A histidine on one helix of the target, a bacterial DUF952 domain-containing protein, was the landmark of this site, with an arginine beside it and a proline-bearing strand nearby. The binder was an antibody Fv. Nobody measured binding here: every structure and outcome came from computational prediction.

Target: MIYKLLTSTEWDAAREAGHFAGSAVDRQDGFIHLSAAGQLVETARRHFAGATGLTLLAVDPEALGPELRWEPSRGGELFPHLYGTLPVAAVIEAHALPADTPPADAVAHLLG

Starting Fv: VH: QITLKESGPTLVKPTQTLTLTCTFSGFSLSNSYALVSWIRQPPGKALEWLASIEDDDDKNYNPSLKSRLTVTKDTSKNQVVLTMTNMDPVDTATYYCARKAGRLRFYWGQGTLVTVSS VL: DIQMTQSPSSLSTSVGDRVTITCRASQDIKYFLAWYQQKPGKAPKLLIYDASKLESGVASRFSGSGSGTDFTFTISSLQPEDVATYFCQQARGASVTFGQGTKLEIK

Predicted complex (target, then binder):
Amino acid sequence: MIYKLLTSTEWDAAREAGHFAGSAVDRQDGFIHLSAAGQLVETARRHFAGATGLTLLAVDPEALGPELRWEPSRGGELFPHLYGTLPVAAVIEAHALPADTPPADAVAHLLG
Amino acid sequence: QITLKESGPTLVKPTQTLTLTCTFSGFSLSNSYALVSWIRQPPGKALEWLASIEDDDDKNYNPSLKSRLTVTKDTSKNQVVLTMTNMDPVDTATYYCARKAGRLRFYWGQGTLVTVSS
Amino acid sequence: DIQMTQSPSSLSTSVGDRVTITCRASQDIKYFLAWYQQKPGKAPKLLIYDASKLESGVASRFSGSGSGTDFTFTISSLQPEDVATYFCQQARGASVTFGQGTKLEIK
């Protein structure tokens, strides 16, 4: 299982379109940034601190095919990068994060 | 279109401190997971990695030069800055900044030649 | 740090010949390796990424192979415009390291 944090507005648009084309950072970097379970809490802490209106997606990596690449990123660790759009059909779970909880704490609770 | 431009002095005296700035266009450091590196090439010699700075401000330095190097990032100016202390004529080189992109590509600046002489 | 050892350091051969250059990594870097061409006074130009993938706009006579620690770069039929220095770069680790380079000349 791999994970994506995005705004709930982005997720709503993706459900309507049938796919997610990436957040602003994903489009700037040229691939959709995803996280393994062991990477998610730190990603939430570093990049989503203070953010509200977030949804956590649990994604089936086997549904993504060869456009999913595990590439060196933070600290030389391999991260899942998707070179394409994320189909809604690949999303196994979607969890709206509570607005009154830091994103890192919310995702840690959902993982655990 | 992403562009990188190195700027700073082209002539430095021995013992002085070199400060080089890499300015990004078409790319935002504040909205990025990218790694930025400084690399140098002495005339007619191999490329030598100096330092890298990650999206979370984690820094990595070439161990043989670490005591002389500092890399910092100013996201409000969209800049990465390299400082190298105690310059010596052997440090004469073309200095490049580069950004690591997905699929393991680097986007390179044009480079700036820094000459260290009396 | 991951060290890259490249050979040969220089090579002189004829137009139309096959050129082979090797890089060895001090530890497993999987396929996270790139090959560059550099002409005097210019920034490096990417030719091959992910050990074997041809960069867009690069001539098909250039190729790369290998994984793990041993990597090979090939020019199938040398052209006059291929006179340059070639080098590998590992992109696996947090540090960035380069092969020493191979200066390619035509006899």
């Amino acid at each position: 299982m791999i994970y994506k944090l995005l705004t709930s507005t982005e997720w709503d648009a993706a459900r309507e379109a049938g796919h997610f084309a990436g957040s602003a950072v994903d489009r700037q970097d040229g691939f959709i940034h995803l996280s393994a379970a062991g990477q998610l809490v730190e990603t939430a802490r570093r990049h989503f601190a203070g953010a509200t209106g977030l949804t956590l997606l649990a994604v089936d990596p086997e549904a993504l095919g060869p456009e999913l690449r595990w590439e060196p990123s933070r600290g030389g660790e391999l991260f899942p990068h998707l070179y394409g759009t994320l189909p809604v059909a690949a999303v196994i779970e979607a969890h709206a994060l509570p607005a009154d909880t830091p994103p890192a704490d919310a995702v840690a609770h959902l993982l655990g | 279109q992403i562009t990188l431009k190195e700027s700073g002095p082209t002539l430095v005296k021995p013992t002085q401190t070199l400060t080089l700035t890499c300015t990004f266009s078409g790319f935002s450091l504040s909205n990025s997971y990218a790694l930025v590196s400084w690399i140098r090439q002495p005339p007619g010699k191999a490329l030598e990695w100096l330092a890298s700075i990650e999206d979370d401000d984690d820094k990595n330095y070439n161990p043989s030069l670490k005591s002389r190097l500092t890399v910092t990032k100013d996201t409000s100016k969209n800049q990465v800055v390299l400082t190298m202390t105690n310059m010596d004529p052997v440090d004469t080189a073309t200095y490049y900044c580069a950004r690591k992109a997905g699929r393991l590509r680097f986007y390179w600046g044009q480079g700036t030649l820094v000459t260290v002489s009396s | 740090d991951i060290q890259m050892t490249q050979s040969p350091s220089s090579l002189s051969t004829s137009v139309g010949d096959r050129v082979t250059i090797t890089c060895r990594a001090s530890q497993d870097i999987k396929y996270f390796l790139a090959w560059y061409q550099q002409k005097p006074g210019k920034a490096p130009k990417l030719l091959i990424y992910d050990a074997s993938k041809l960069e867009s706009g690069v001539a098909s006579r250039f190729s790369g192979s290998g994984s793990g620690t041993d990597f090979t770069f090939t020019i199938s039929s040398l052209q006059p415009e291929d006179v340059a220095t070639y080098f590998c770069q590992q992109a696996r680790g947090a540090s960035v390291t380069f092969g020493q380079g191979t200066k390619l000349e035509i006899k």

H: and L: mark heavy- and light-chain residues, numbered sequentially along each chain. Unprefixed residues, such as that histidine, H47, are the target's. Each mutant was made from and compared with the reference, meaning the best design so far.

Under H:G102→P and L:F32→V, predicted binding was severely impaired. The glycine had brushed D29, F31, E71 and Y83, while the phenylalanine had rested against E71, P72 and L78. The mutant could not be placed reliably. A stiffened CDR-H3, the missing ring or both may have been responsible.

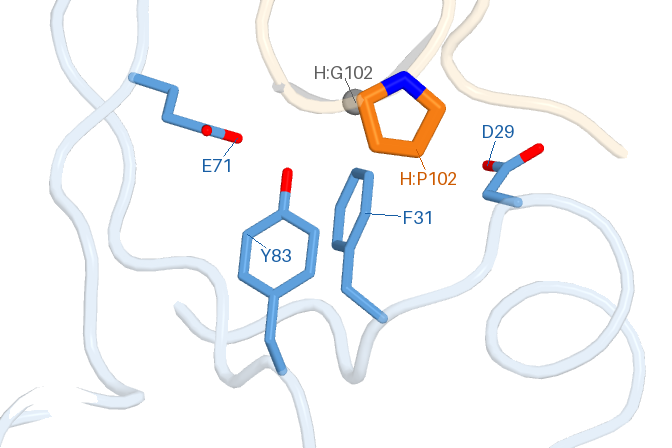
H:G102→P near target D29, F31, E71 and Y83, with the old residue gray, the new one orange and the target's residues blue. Throughout, dashed lines are the polar contacts of just the one model drawn; only those that persist from model to model count as bonds in the text.

The computed affinity of the H:Y33→D, L:A91→L mutant sank below the reference. The tyrosine had nestled against V25, H33 and H47, with its backbone hydrogen-bonded to D29, whereas the alanine had only grazed P72. No dependable pose emerged. Aspartate near D29 seemed a poor charge match, though its effect was not isolated.

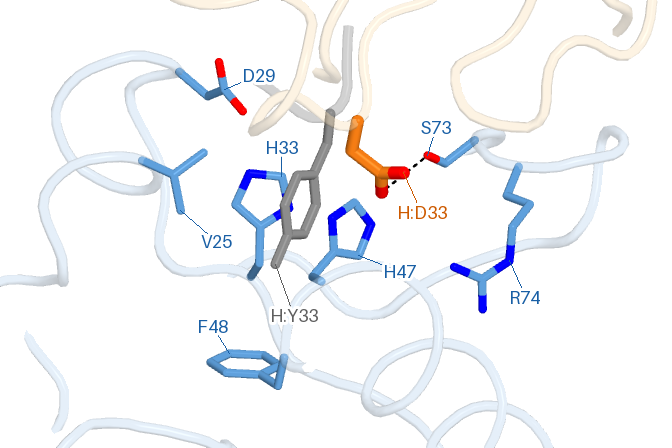
H:Y33→D among target V25, D29, H33, H47 and F48.

Put simply, L:F32→S was predicted to make the binder stick far less tightly. Its placement became uncertain, but this single change suggested that the ring lying across E71, P72 and L78 mattered. Aromatic faces stack well on proline, and serine offers no comparable surface.

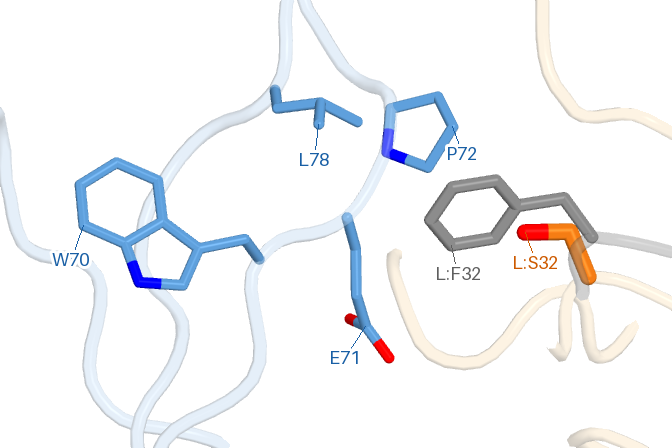
L:F32→S beside target W70, E71, P72 and L78.

After H:Y33→V, the binder showed a modelled loss in affinity, with no trustworthy pose. Valine is hydrophobic, but it was probably too short to span V25, H33 and H47 as tyrosine had.

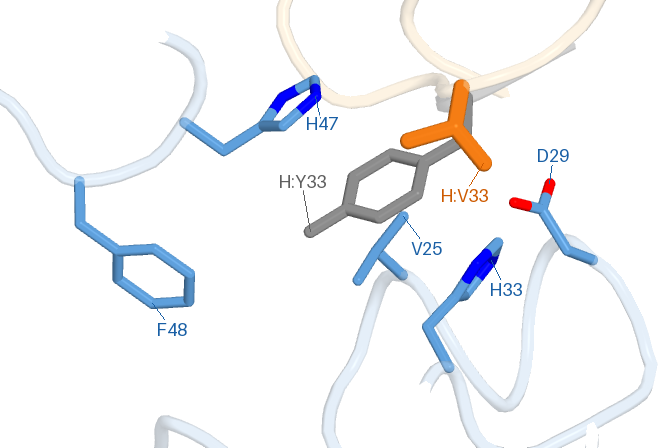
H:Y33→V among target V25, D29, H33, H47 and F48.

With H:N31→F and H:S32→D, expected binding was badly weakened. The asparagine's backbone had bonded to Q28, and the serine had lightly touched V25, Q28 and D29. The new arrangement was too uncertain to read, leaving added bulk and repulsion from D29 as possible causes.

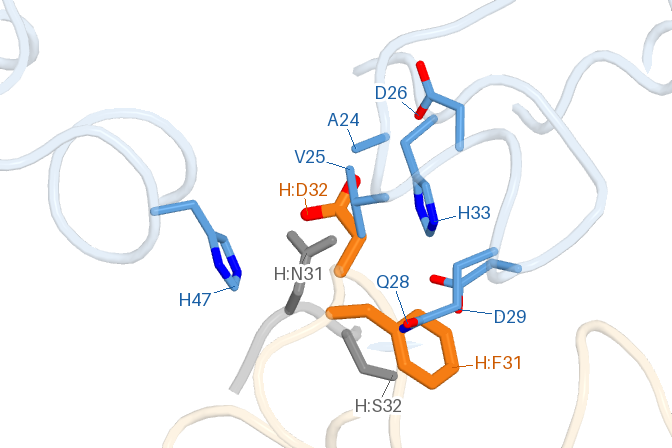
H:N31→F and H:S32→D laid onto the earlier pose, near target V25, Q28, D29 and H47.

The H:K100→V, L:D50→Y mutant's predicted affinity fell far below the reference. The lysine had only skimmed P72, but the aspartate had formed a salt bridge with R69. Losing that charge pair may have hurt, although no reliable complex was obtained to check.

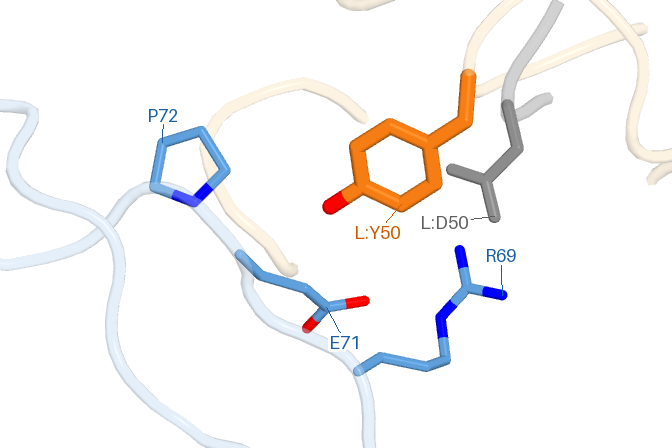
L:D50→Y laid onto the earlier pose, near target R69, E71 and P72.

Together, H:R103→G and L:A94→I made the binder hold more tightly in the model. The arginine had leaned on Y83 and made backbone hydrogen bonds to E71 and Y83, but it had also put positive charge near R69. Glycine kept only the E71 bond and presumably relieved that repulsion. Isoleucine settled against G75, where alanine had scarcely reached G75 and G76. Either change could have supplied the gain, and both entered the new reference.

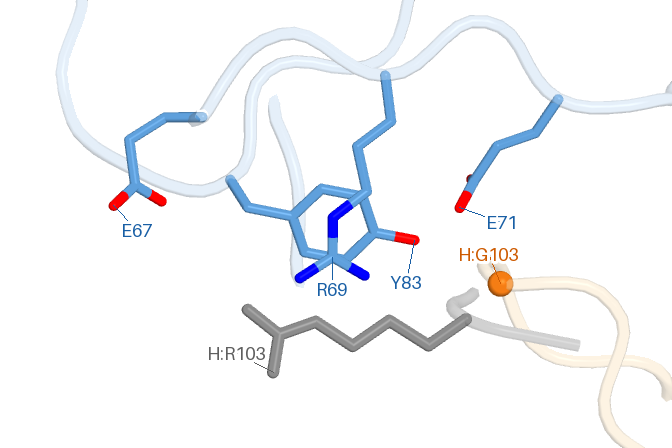
H:R103→G beside target E67, R69, E71 and Y83.

After H:N31→R, computed affinity dropped. Asparagine had lain against A24, its backbone bonded to Q28, while arginine merely brushed V25. L:R92 also lost its packing with L78. The longer, charged side chain apparently fitted this edge less well.

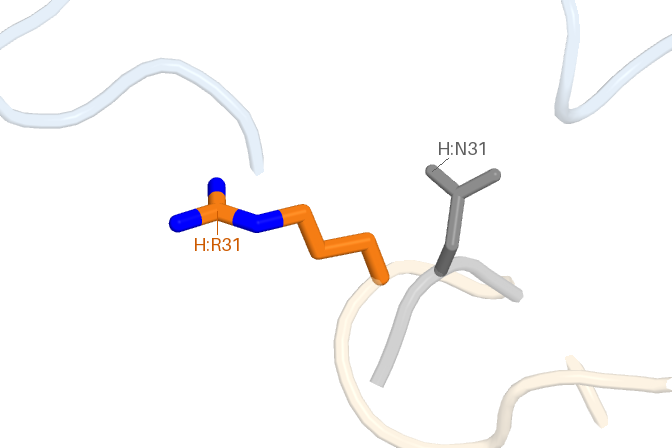
H:N31→R with the old binder laid onto the new pose and no target residue close enough to draw.

Predicted binding under L:R92→L was impaired. Arginine had hydrogen-bonded to the G76 backbone and lain along L78. Leucine did neither and only grazed P72, perhaps for lack of reach.

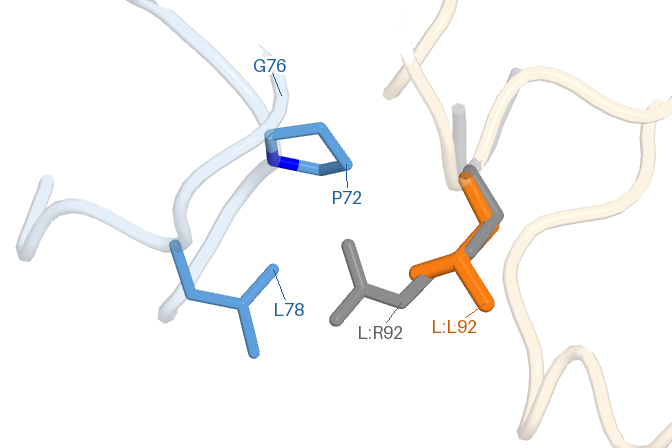
L:R92→L near target P72, G76 and L78.

The H:L104→A mutant's expected affinity rose above the reference, and the change was carried forward. Leucine had pressed against P72, while alanine made no lasting contact, so the local contacts did not explain the gain. Elsewhere, H:N31 gained packing with V25 and a hydrogen bond to its backbone, suggesting that a slimmer CDR-H3 let the Fv sit differently.

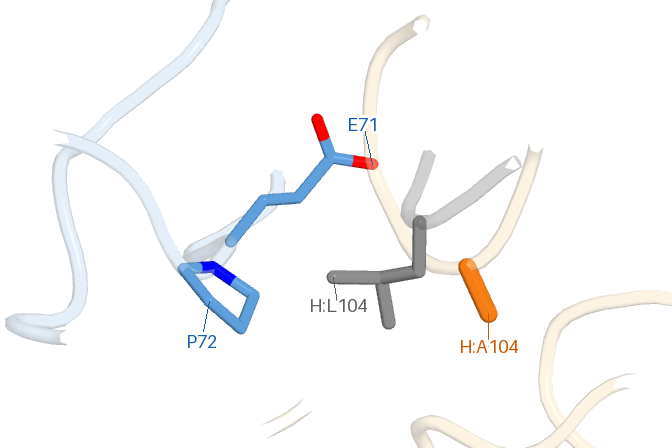
H:L104→A beside target E71 and P72.

In short, H:G102→A with L:K30→N was predicted to loosen the binder's grip greatly. Alanine sat against F31 and Y83, which glycine had only brushed, and H:R99 gained a salt bridge with D29. Asparagine gave up lysine's faint touch on L78. These contacts did not account for so large a loss, though the loop may have needed glycine's backbone freedom.

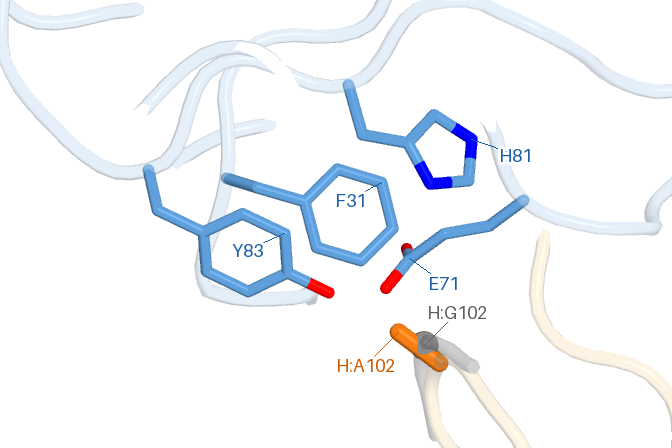
H:G102→A near target F31, E71, H81 and Y83.

After H:D55→L and L:F32→Y, the binder showed a large loss in modelled affinity. Aspartate had packed against and hydrogen-bonded to H47, while leucine found no steady partner. Tyrosine kept the ring's contact with E71 and bonded to it, but left P72 and L78. The pose shifted, adding contacts with Q28 and R74 while H:S28 lost its bond to Q28 and H:N31 left A24. Neither change could be blamed alone.

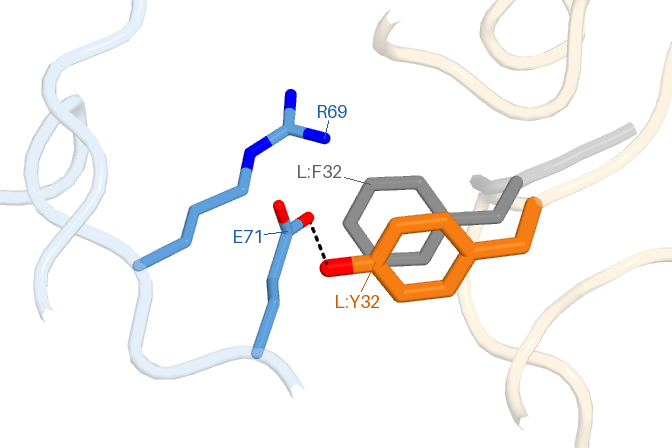
L:F32→Y near target R69 and E71, with the old binder laid onto the new pose.

Under H:D56→M and H:N60→Y, predicted binding improved, and this mutant became the reference. The aspartate, originally salt-bridged to R46, had by then kept only a faint contact with it. Methionine lay against R46 and H47, plausibly because its flexible, nonpolar chain suited the arginine's stem and the histidine's ring. Tyrosine just reached G75, where asparagine had made no steady contact. Meanwhile, H:N31 traded bonds with A24 and V25 for bonds with H47. The changes were not tested separately.

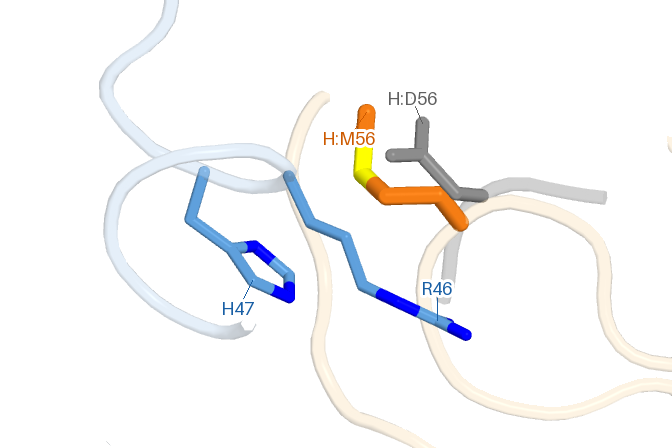
H:D56→M beside target R46 and H47.

The L:R92→Y mutant's computed affinity stayed about level with the reference, which was retained. Tyrosine lightly touched P72, G76 and L78, but the hydrogen bond to G76 disappeared, as did the one from H:K100 to P72. The G76 bond therefore looked dispensable here. Leucine's earlier loss may have reflected its shape or the different background.

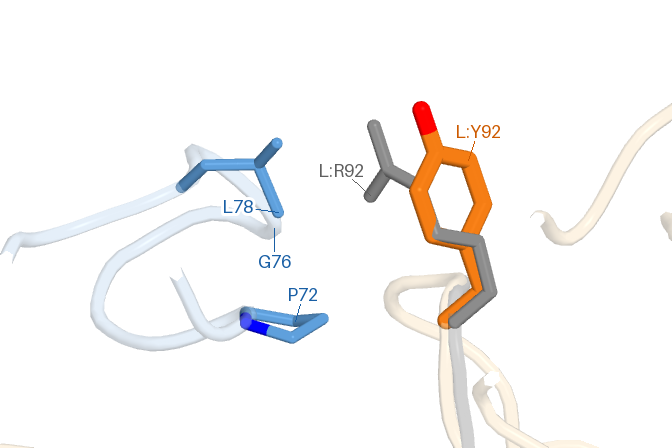
L:R92→Y near target P72, G76 and L78.

Simply put, H:D55→N with H:G102→H was expected to make the binder stick much less tightly. In the reference, the aspartate formed salt bridges with R46 and R74 and a hydrogen bond with H47. Asparagine retained only packing against H47. The new histidine rested on Y83, which glycine had skimmed. H:N31 lost its H47 bonds, while contacts appeared elsewhere with D29 and R69. The missing charge was a plausible cause, but so was replacing the glycine.

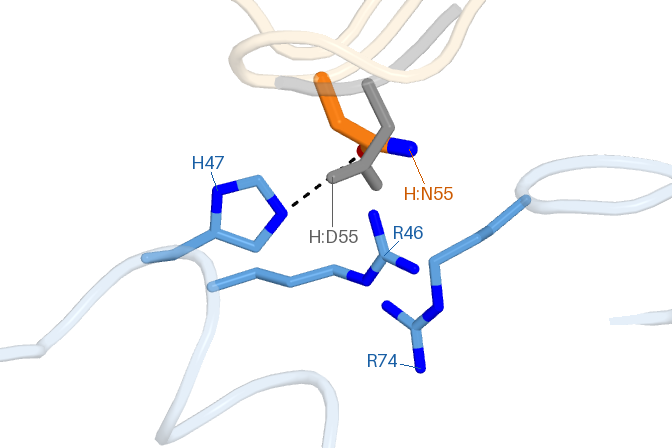
H:D55→N among target R46, H47 and R74.

After H:N31→L and H:D55→T, predicted affinity fell steeply. Leucine exchanged asparagine's H47 network for a backbone bond to Q28, and threonine lost the aspartate's hold on R46, H47 and R74. H:E54 also lost its bond to G75. New contacts with D29 and L78 apparently could not compensate for stripping polar partners from around H47.

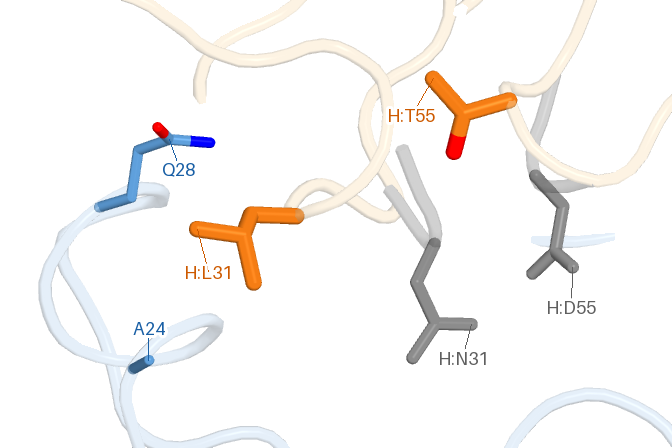
H:N31→L and H:D55→T with target A24 and Q28, the old binder laid onto the new pose.

The best design overall carried H:D56→M, H:N60→Y, H:R103→G, H:L104→A and L:A94→I. Its predicted binding was far better than the starting Fv's, and its interface was modelled with confidence.

Final Fv: VH: QITLKESGPTLVKPTQTLTLTCTFSGFSLSNSYALVSWIRQPPGKALEWLASIEDMDDKYYNPSLKSRLTVTKDTSKNQVVLTMTNMDPVDTATYYCARKAGGARFYWGQGTLVTVSS VL: DIQMTQSPSSLSTSVGDRVTITCRASQDIKYFLAWYQQKPGKAPKLLIYDASKLESGVASRFSGSGSGTDFTFTISSLQPEDVATYFCQQARGISVTFGQGTKLEIK

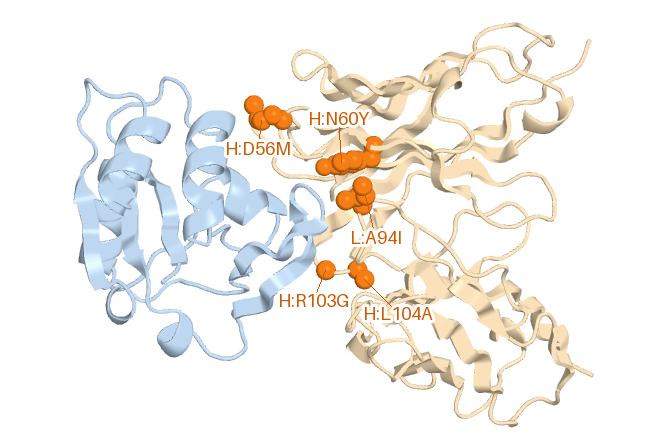
The whole final complex, with the target pale blue, the binder pale orange and side chains differing from the start as orange spheres.

For this target, the predictions favored surrounding H47 with complementary partners: an acid at H:55 that also paired with R46 and R74, a small hydrogen-bonding amide at H:31, and a flexible nonpolar chain at H:56. They also favored tyrosine at H:33 against V25, H33 and H47, and phenylalanine at L:32 over E71 and P72. Small residues were preferred at H:102 to H:104, isoleucine at L:94 beside G75, and arginine or tyrosine over leucine at L:92. The evidence for H:55, H:56, H:102, H:103 and L:94 came only from paired changes, so it was less certain. The predictions argued against shrinking the aromatics at H:33 and L:32, neutralizing H:D55, enlarging H:N31 or H:G102 and, more tentatively, keeping a positive charge at H:103 beside R69.